The nanobody covers a patch on a nuclear transport factor 2 family protein from Acidimicrobiia where a helix, neighbouring loops and parts of several strands meet. The surface is largely nonpolar, with a glutamine on the helix and acidic side chains nearby. All structures and binding effects described here are predicted by computation, and none has been measured.

Target sequence: MTTDTTTTTTPAVDTSVVDAYLATWNETDPAARAELIERSLGADLWYRDPMLEADGLEAYDAMIAAVQAQFPGLVMRRTSDVDAHRDLVRFTWALDAPGAEPTIAGLDVAKFDADGRLHRIIGFVGEDVPGR

Starting nanobody: QVQLVESGGGLVQPRGSLRLSCAASGFTVGSSIMSWYRQAPGKEREMVSTIIGHSNFTNYSDSVKGRFTISRDNAKNTVYLHMNSLKPEDTAVYYCNAIHGSSGPWGQGTQVTVSS

The predicted pose of the binder on its target:
Amino acid sequence: MTTDTTTTTTPAVDTSVVDAYLATWNETDPAARAELIERSLGADLWYRDPMLEADGLEAYDAMIAAVQAQFPGLVMRRTSDVDAHRDLVRFTWALDAPGAEPTIAGLDVAKFDADGRLHRIIGFVGEDVPGR
Amino acid sequence: QVQLVESGGGLVQPRGSLRLSCAASGFTVGSSIMSWYRQAPGKEREMVSTIIGHSNFTNYSDSVKGRFTISRDNAKNTVYLHMNSLKPEDTAVYYCNAIHGSSGPWGQGTQVTVSS
């Protein structure tokens, strides 16, 4: 009988942290957004997508606020299950805004730090990004 | 050196049309979030329209929807605001803004005045 259950070295990640991260895009109250950021993102955050970048949480918060100003009423939502292995996750998302068309869709790959927060986030944008 | 330069403002009669231009240098409009804002005397600056170059996603404030159109010319590295059916309420300084990376520049603004 094989008993190789004790050699798993990567702890299971808490995928609900992904939804807290996505909620930062939706939260317009600065204090409430700061709480979501602290819950979901590590202090050494490295965020990159095709158009935006942020290093650290202060820069990230300013980036979100700037995007929210350009897209009043934006709604970010996850459109797939969170696919996880080791300390990595992958998921798709959609962003809608009142009076805006079409919906923007994309895919993120992210990495947890040792404290269970996301500290590397890499985004791709495209209408052909597959969901599951 | 990142810059945005607006042009095309002026005095126009009600129901008239104008095209504003925002020429970018030091970065590519097609990889940026480009926006038009406006500020009327005594008012806060407000978003008018936004275009995301990667997906050609566009957004408009309710006050201009159906009358204004934002567009992009990648070859000229320029974003336009086509304003039709202008009203006295559209009188403002119009600013172009870019987000590229963590933040981006504002232009100096161009005055649009719609006569009464």

Numbering runs sequentially along each chain, without an antibody scheme. At the start, binder I33, I52, H54 and F57 cover a hydrophobic group formed by target M51, L52, F71 and I104. Binder S35, T50, N59 and N97 hydrogen-bond to the side chain or backbone of target Q70, while the backbone of binder G101 pairs with target M51 and E53. Every edit is in the binder, and each variant is compared with the working design, the best one so far.

I33T/F57W underperforms the starting design in silico. Before the edits, I33 in CDR1 rests against target M51, L52 and F71, and F57 in CDR2 against target F71, A100 and I104. The variant cannot be placed reliably, so its contacts are unknown. Threonine may offer too little nonpolar surface, or tryptophan too much bulk. Neither edit is kept.

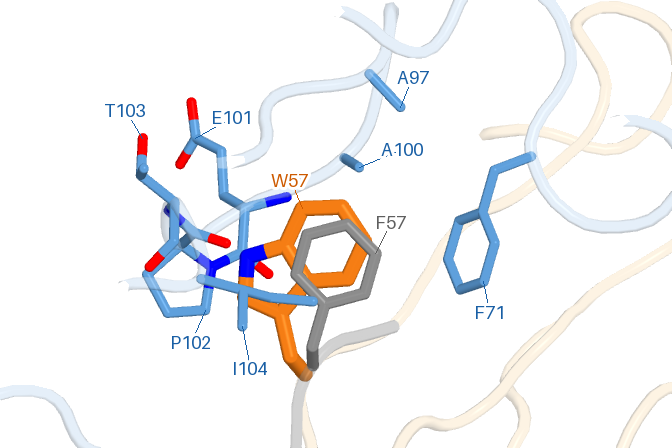
F57W near target F71, A100 and I104, with the variant laid onto the earlier pose; in the close-ups, old side chains are gray, new ones orange and target residues blue. Each close-up shows one of several predicted models, with close polar atoms joined by dashes; some don't hold up in repeat predictions, and the text doesn't count them.

N56P leaves predicted binding about the same. The CDR2 asparagine has no consistent contact, whereas proline lies against target P102. Meanwhile, binder S35 loses its packing with target Q70, and binder H54 with target V125, which may offset the gain. The starting sequence remains the working design.

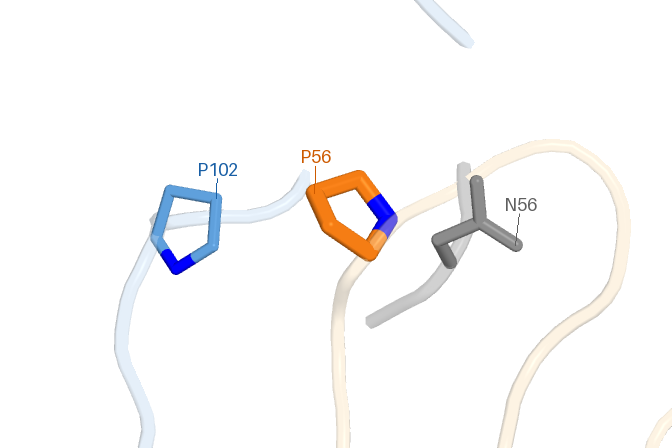
N56P beside target P102.

With I52L/F57T, predicted binding is stronger. In CDR2, leucine 52 keeps the isoleucine's partners, target M51, F71 and I104. Threonine 57 gives up target F71 but lies along the target loop from A100 to P102, still reaches I104, and hydrogen-bonds to the P102 backbone. Binder T58 also gains a backbone hydrogen bond with target E101. The smaller, polar residue plausibly lets the two backbones approach, outweighing some lost contacts at target Q70 and F71, although the edits are not tested separately. Both enter the working design.

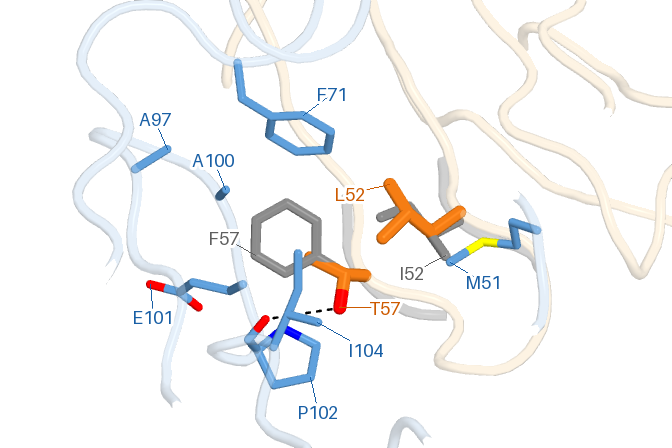
I52L/F57T among target M51, F71, E101, P102 and I104.

S35T makes no appreciable difference in silico. Serine and threonine at this CDR1 position both hydrogen-bond to target Q70, so the hydroxyl's role is preserved and the added methyl group appears tolerated. The working design keeps serine.

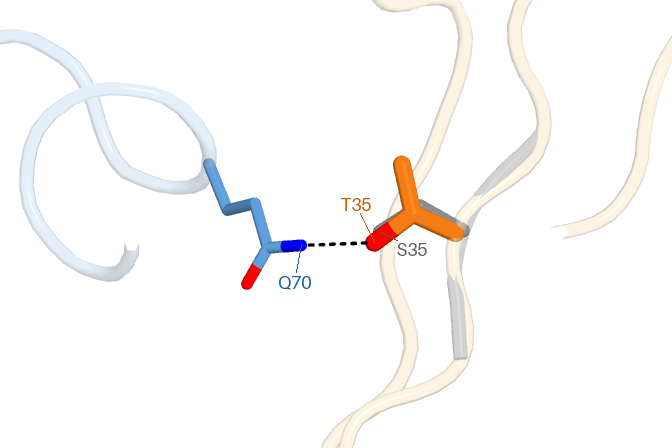
S35T next to target Q70.

N56P/I99L outperforms the working design in silico. Proline again turns a marginal position into a contact with target P102. In CDR3, I99 only skims the target, whereas leucine settles against target L52, A66 and Q70, perhaps because its branch lies farther from the backbone. Binder S102 gains a backbone hydrogen bond with target E53, and binder T57 loses target A100. The earlier neutral result for N56P points toward leucine, but that test used a different background. Both edits are carried forward.

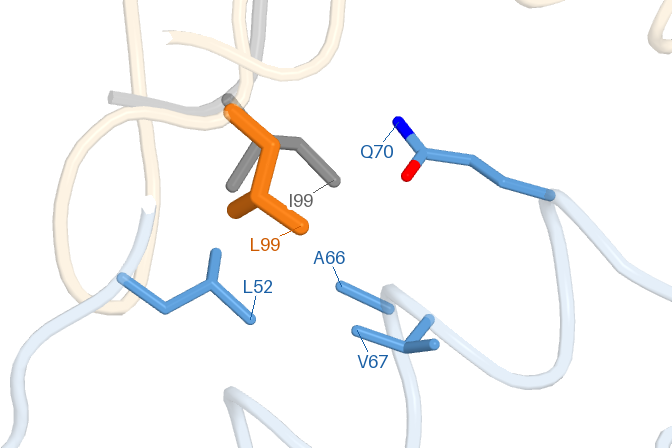
I99L against target L52, A66, V67 and Q70.

Predicted binding is weaker with N97L/G101Y. Position 97 in CDR3 only grazes target Q70 as either residue. Glycine 101 makes a backbone hydrogen bond with target M51, but tyrosine holds no lasting contact, and the bond between binder S102 and target E53 also disappears. A new contact between binder K65 and target G99 does not make up the difference. The loop may need glycine's flexibility, though removing the amide at 97 could also contribute. The pair is dropped.

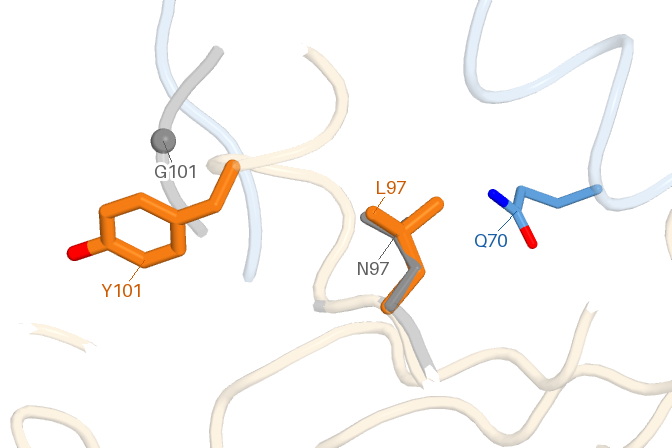
N97L/G101Y with target Q70, the old binder laid onto the new pose.

S35Y/T58N underperforms by a wide margin in silico. In the working design, S35 hydrogen-bonds to target Q70 and the T58 backbone to target E101; the variant yields no trustworthy arrangement. A position that accepts serine or threonine may lack room for an aromatic ring, but an effect of N58 cannot be excluded. Both edits are discarded.

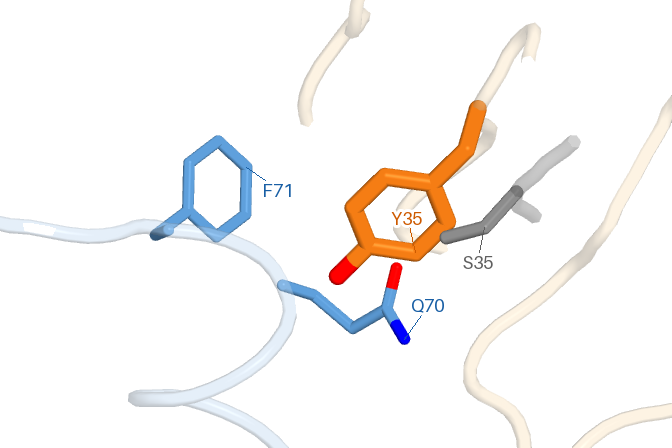
S35Y near target Q70 and F71.

For G53A/S102E, predicted binding is essentially unchanged. Alanine in CDR2 firms up a faint contact with target M51. In CDR3, glutamate 102 meets target A62 but loses the serine's backbone bond with target E53, and the bond from binder G101 to target M51 goes too. Added packing seems to balance lost hydrogen bonding, and the working design stays as it is.

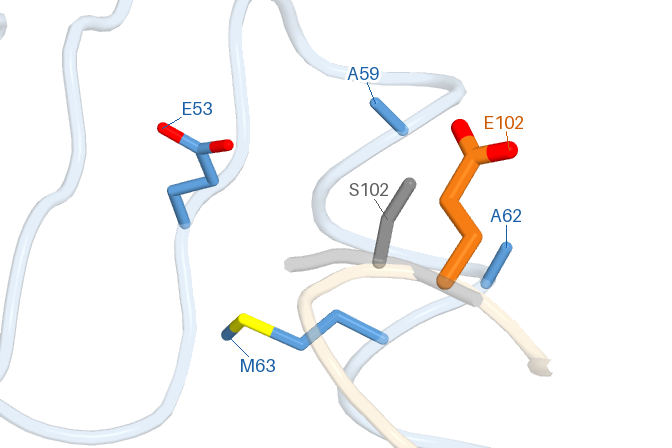
S102E with target E53, A59, A62 and M63.

S32R/H100K gives stronger predicted binding. Position 32 in CDR1 stays at the fringe of target M51. In CDR3, H100 merely brushes that methionine, whereas lysine lies against target E53, forms a salt bridge with it and pairs with its backbone. The backbone bonds from binder G101 and S102 are lost, while binder H54 gains target M51 and binder S102 gains target A62. Engaging the acidic E53 is a plausible explanation, but R32 may share the credit. Both edits are retained.

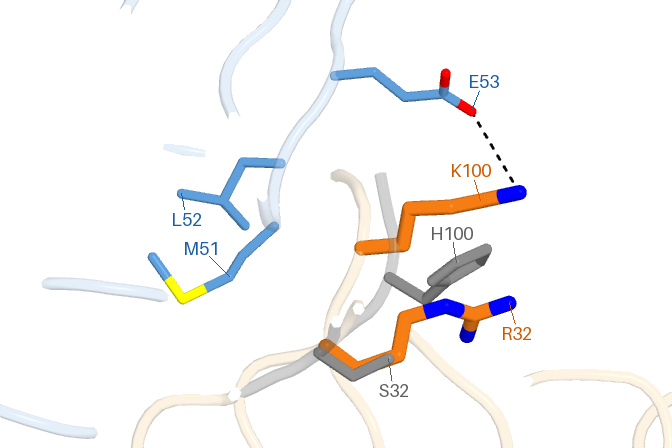
S32R/H100K near target M51, L52 and E53.

G30R also outperforms the working design in silico. Glycine at this CDR1 position has no regular partner, and arginine comes only fleetingly near target P50 and M51. The gain belongs to this single edit, yet the contacts do little to explain it. Long-range attraction to an acidic target is one possibility. R30 joins the working design.

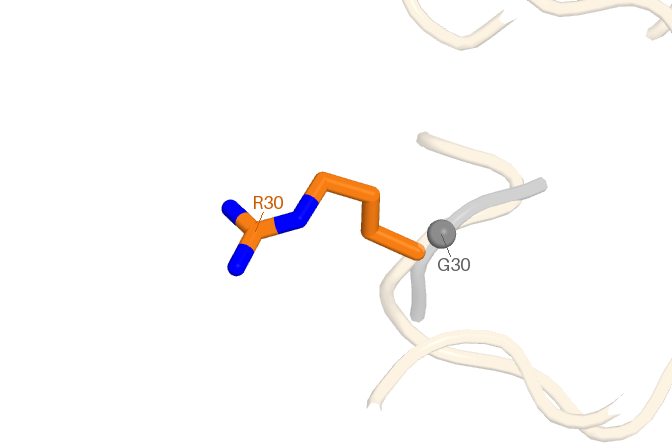
G30R, with no target residue close enough to be drawn.

R32Y/H54D makes predicted binding much weaker. Tyrosine 32 is as peripheral as the arginine, and aspartate 54 in CDR2 touches the same target residues as the histidine, P50 and M51. However, the salt bridge from binder K100 to target E53 is lost. The pair removes a positive charge and places a carboxylate against nonpolar side chains, and either change could be costly. Neither is adopted.

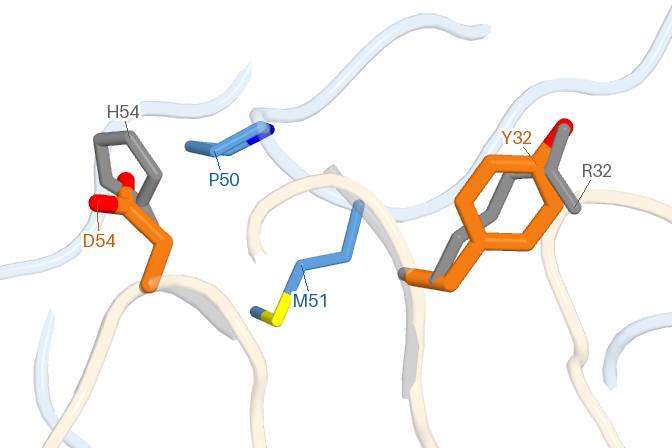
R32Y/H54D beside target P50 and M51.

M34I/G104N outperforms the working design in silico. Neither position, in CDR1 and CDR3 respectively, has a sustained target contact before or after. Elsewhere, binder S35 regains packing with target Q70, binder L99 reaches target V67, and binder S102 hydrogen-bonds to target E53 while leaving A62. The effect is presumably indirect, through the shape of the loops. The K100 salt bridge disappears here too, so its loss alone is unlikely to explain the preceding variant. Both edits are kept.

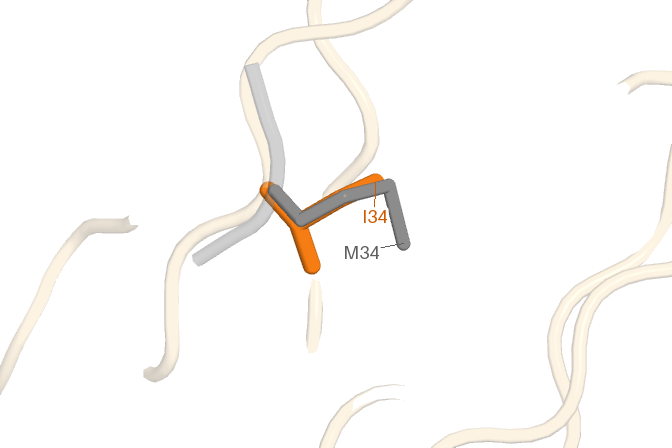
M34I, with no target residue near enough to be shown.

Predicted binding is far weaker for L52F/K100D. Phenylalanine contacts the same target M51, F71 and I104 as leucine, but the surrounding interface shifts. Binder S35 and M47 lose their packing with target Q70, and binder I33 trades target L52 for F71. Aspartate 100 loses the lysine's backbone bond and close contact with target E53, as might be expected between like charges. The working design is unchanged.

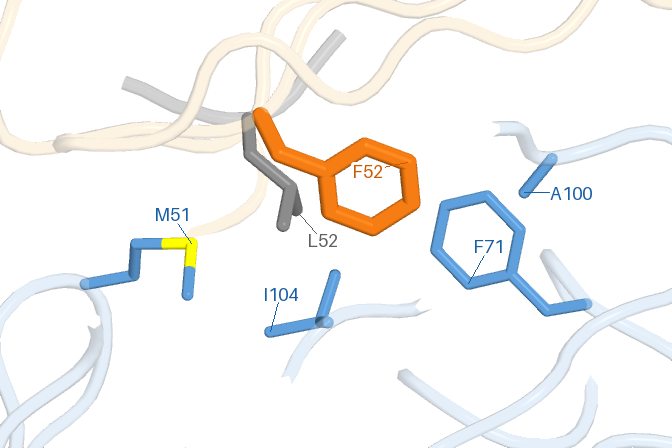
L52F among target M51, F71, A100 and I104.

S31I/L52F underperforms heavily in silico. Position 31 in CDR1 remains at the edge of target P50 and M51, and F52 again keeps the leucine's partners. The contacts do not account for the drop, although its recurrence with K100 intact casts suspicion on phenylalanine. These edits are set aside.

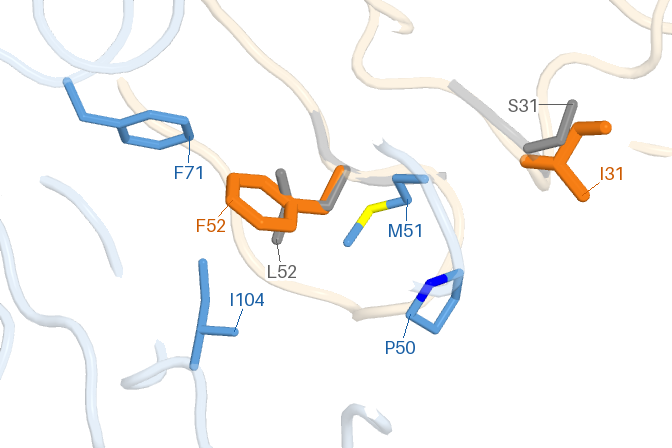
S31I/L52F with target P50, M51, F71 and I104.

With L52F/K100A, predicted binding is again much weaker. Alanine preserves the backbone bond to target E53 but loses the side-chain packing. F52 keeps its usual neighbours, while binder S35 and M47 lose packing with target Q70 and binder H54 with target M51. New contacts, including a hydrogen bond from binder Y37 to target Q70, do not compensate. L52F is never tested alone, but its presence in three sharply poorer variants suggests that the ring fits badly here. Neither edit is taken up.

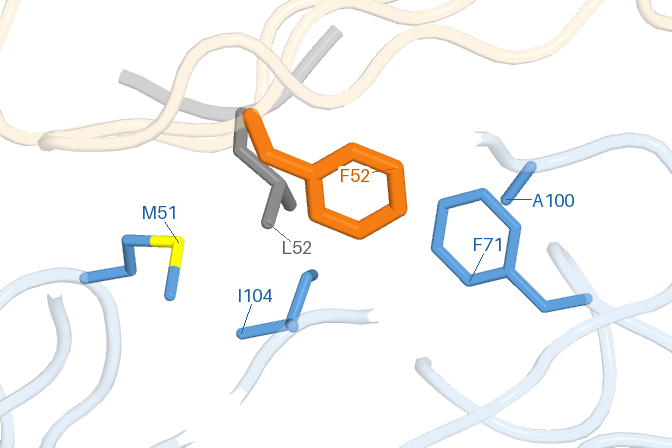
L52F facing target M51, F71, A100 and I104.

The best design overall carries G30R/S32R/M34I/I52L/N56P/F57T/I99L/H100K/G104N. It far outperforms the starting nanobody in silico, and its interface is modelled with confidence.

Final nanobody: QVQLVESGGGLVQPRGSLRLSCAASGFTVRSRIISWYRQAPGKEREMVSTILGHSPTTNYSDSVKGRFTISRDNAKNTVYLHMNSLKPEDTAVYYCNALKGSSNPWGQGTQVTVSS

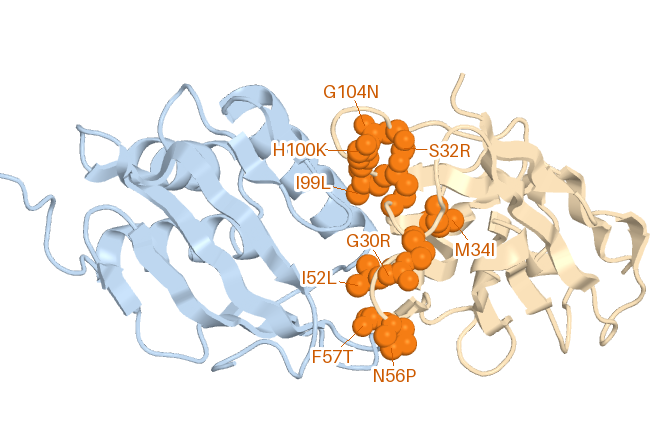
The final complex, with the target pale blue, the binder pale orange and side chains that differ from the start as orange spheres.

The predictions favor medium-sized aliphatic side chains over this target's hydrophobic centre: binder I33 against target M51 and L52, binder L52 against target M51, F71 and I104, and binder L99 against target L52, A66 and V67. Around target Q70, they favor a small hydroxyl side chain at binder position 35, supported by binder M47, T50 and N59. Along the target's E101 and P102, the preferred arrangement is binder P56 and a compact, polar T57, with backbone pairing from T58. At target E53, it is binder K100 and S102, which provide packing and hydrogen bonds without needing a persistent salt bridge. Arginine at binder position 30 is also favored despite little direct contact.

The clearest feature to avoid is phenylalanine at binder position 52. Larger aromatics at binder positions 35, 57 and 101, and aspartate at 54 or 100, also appear only in variants with weaker predicted binding, though each is tested only alongside another edit.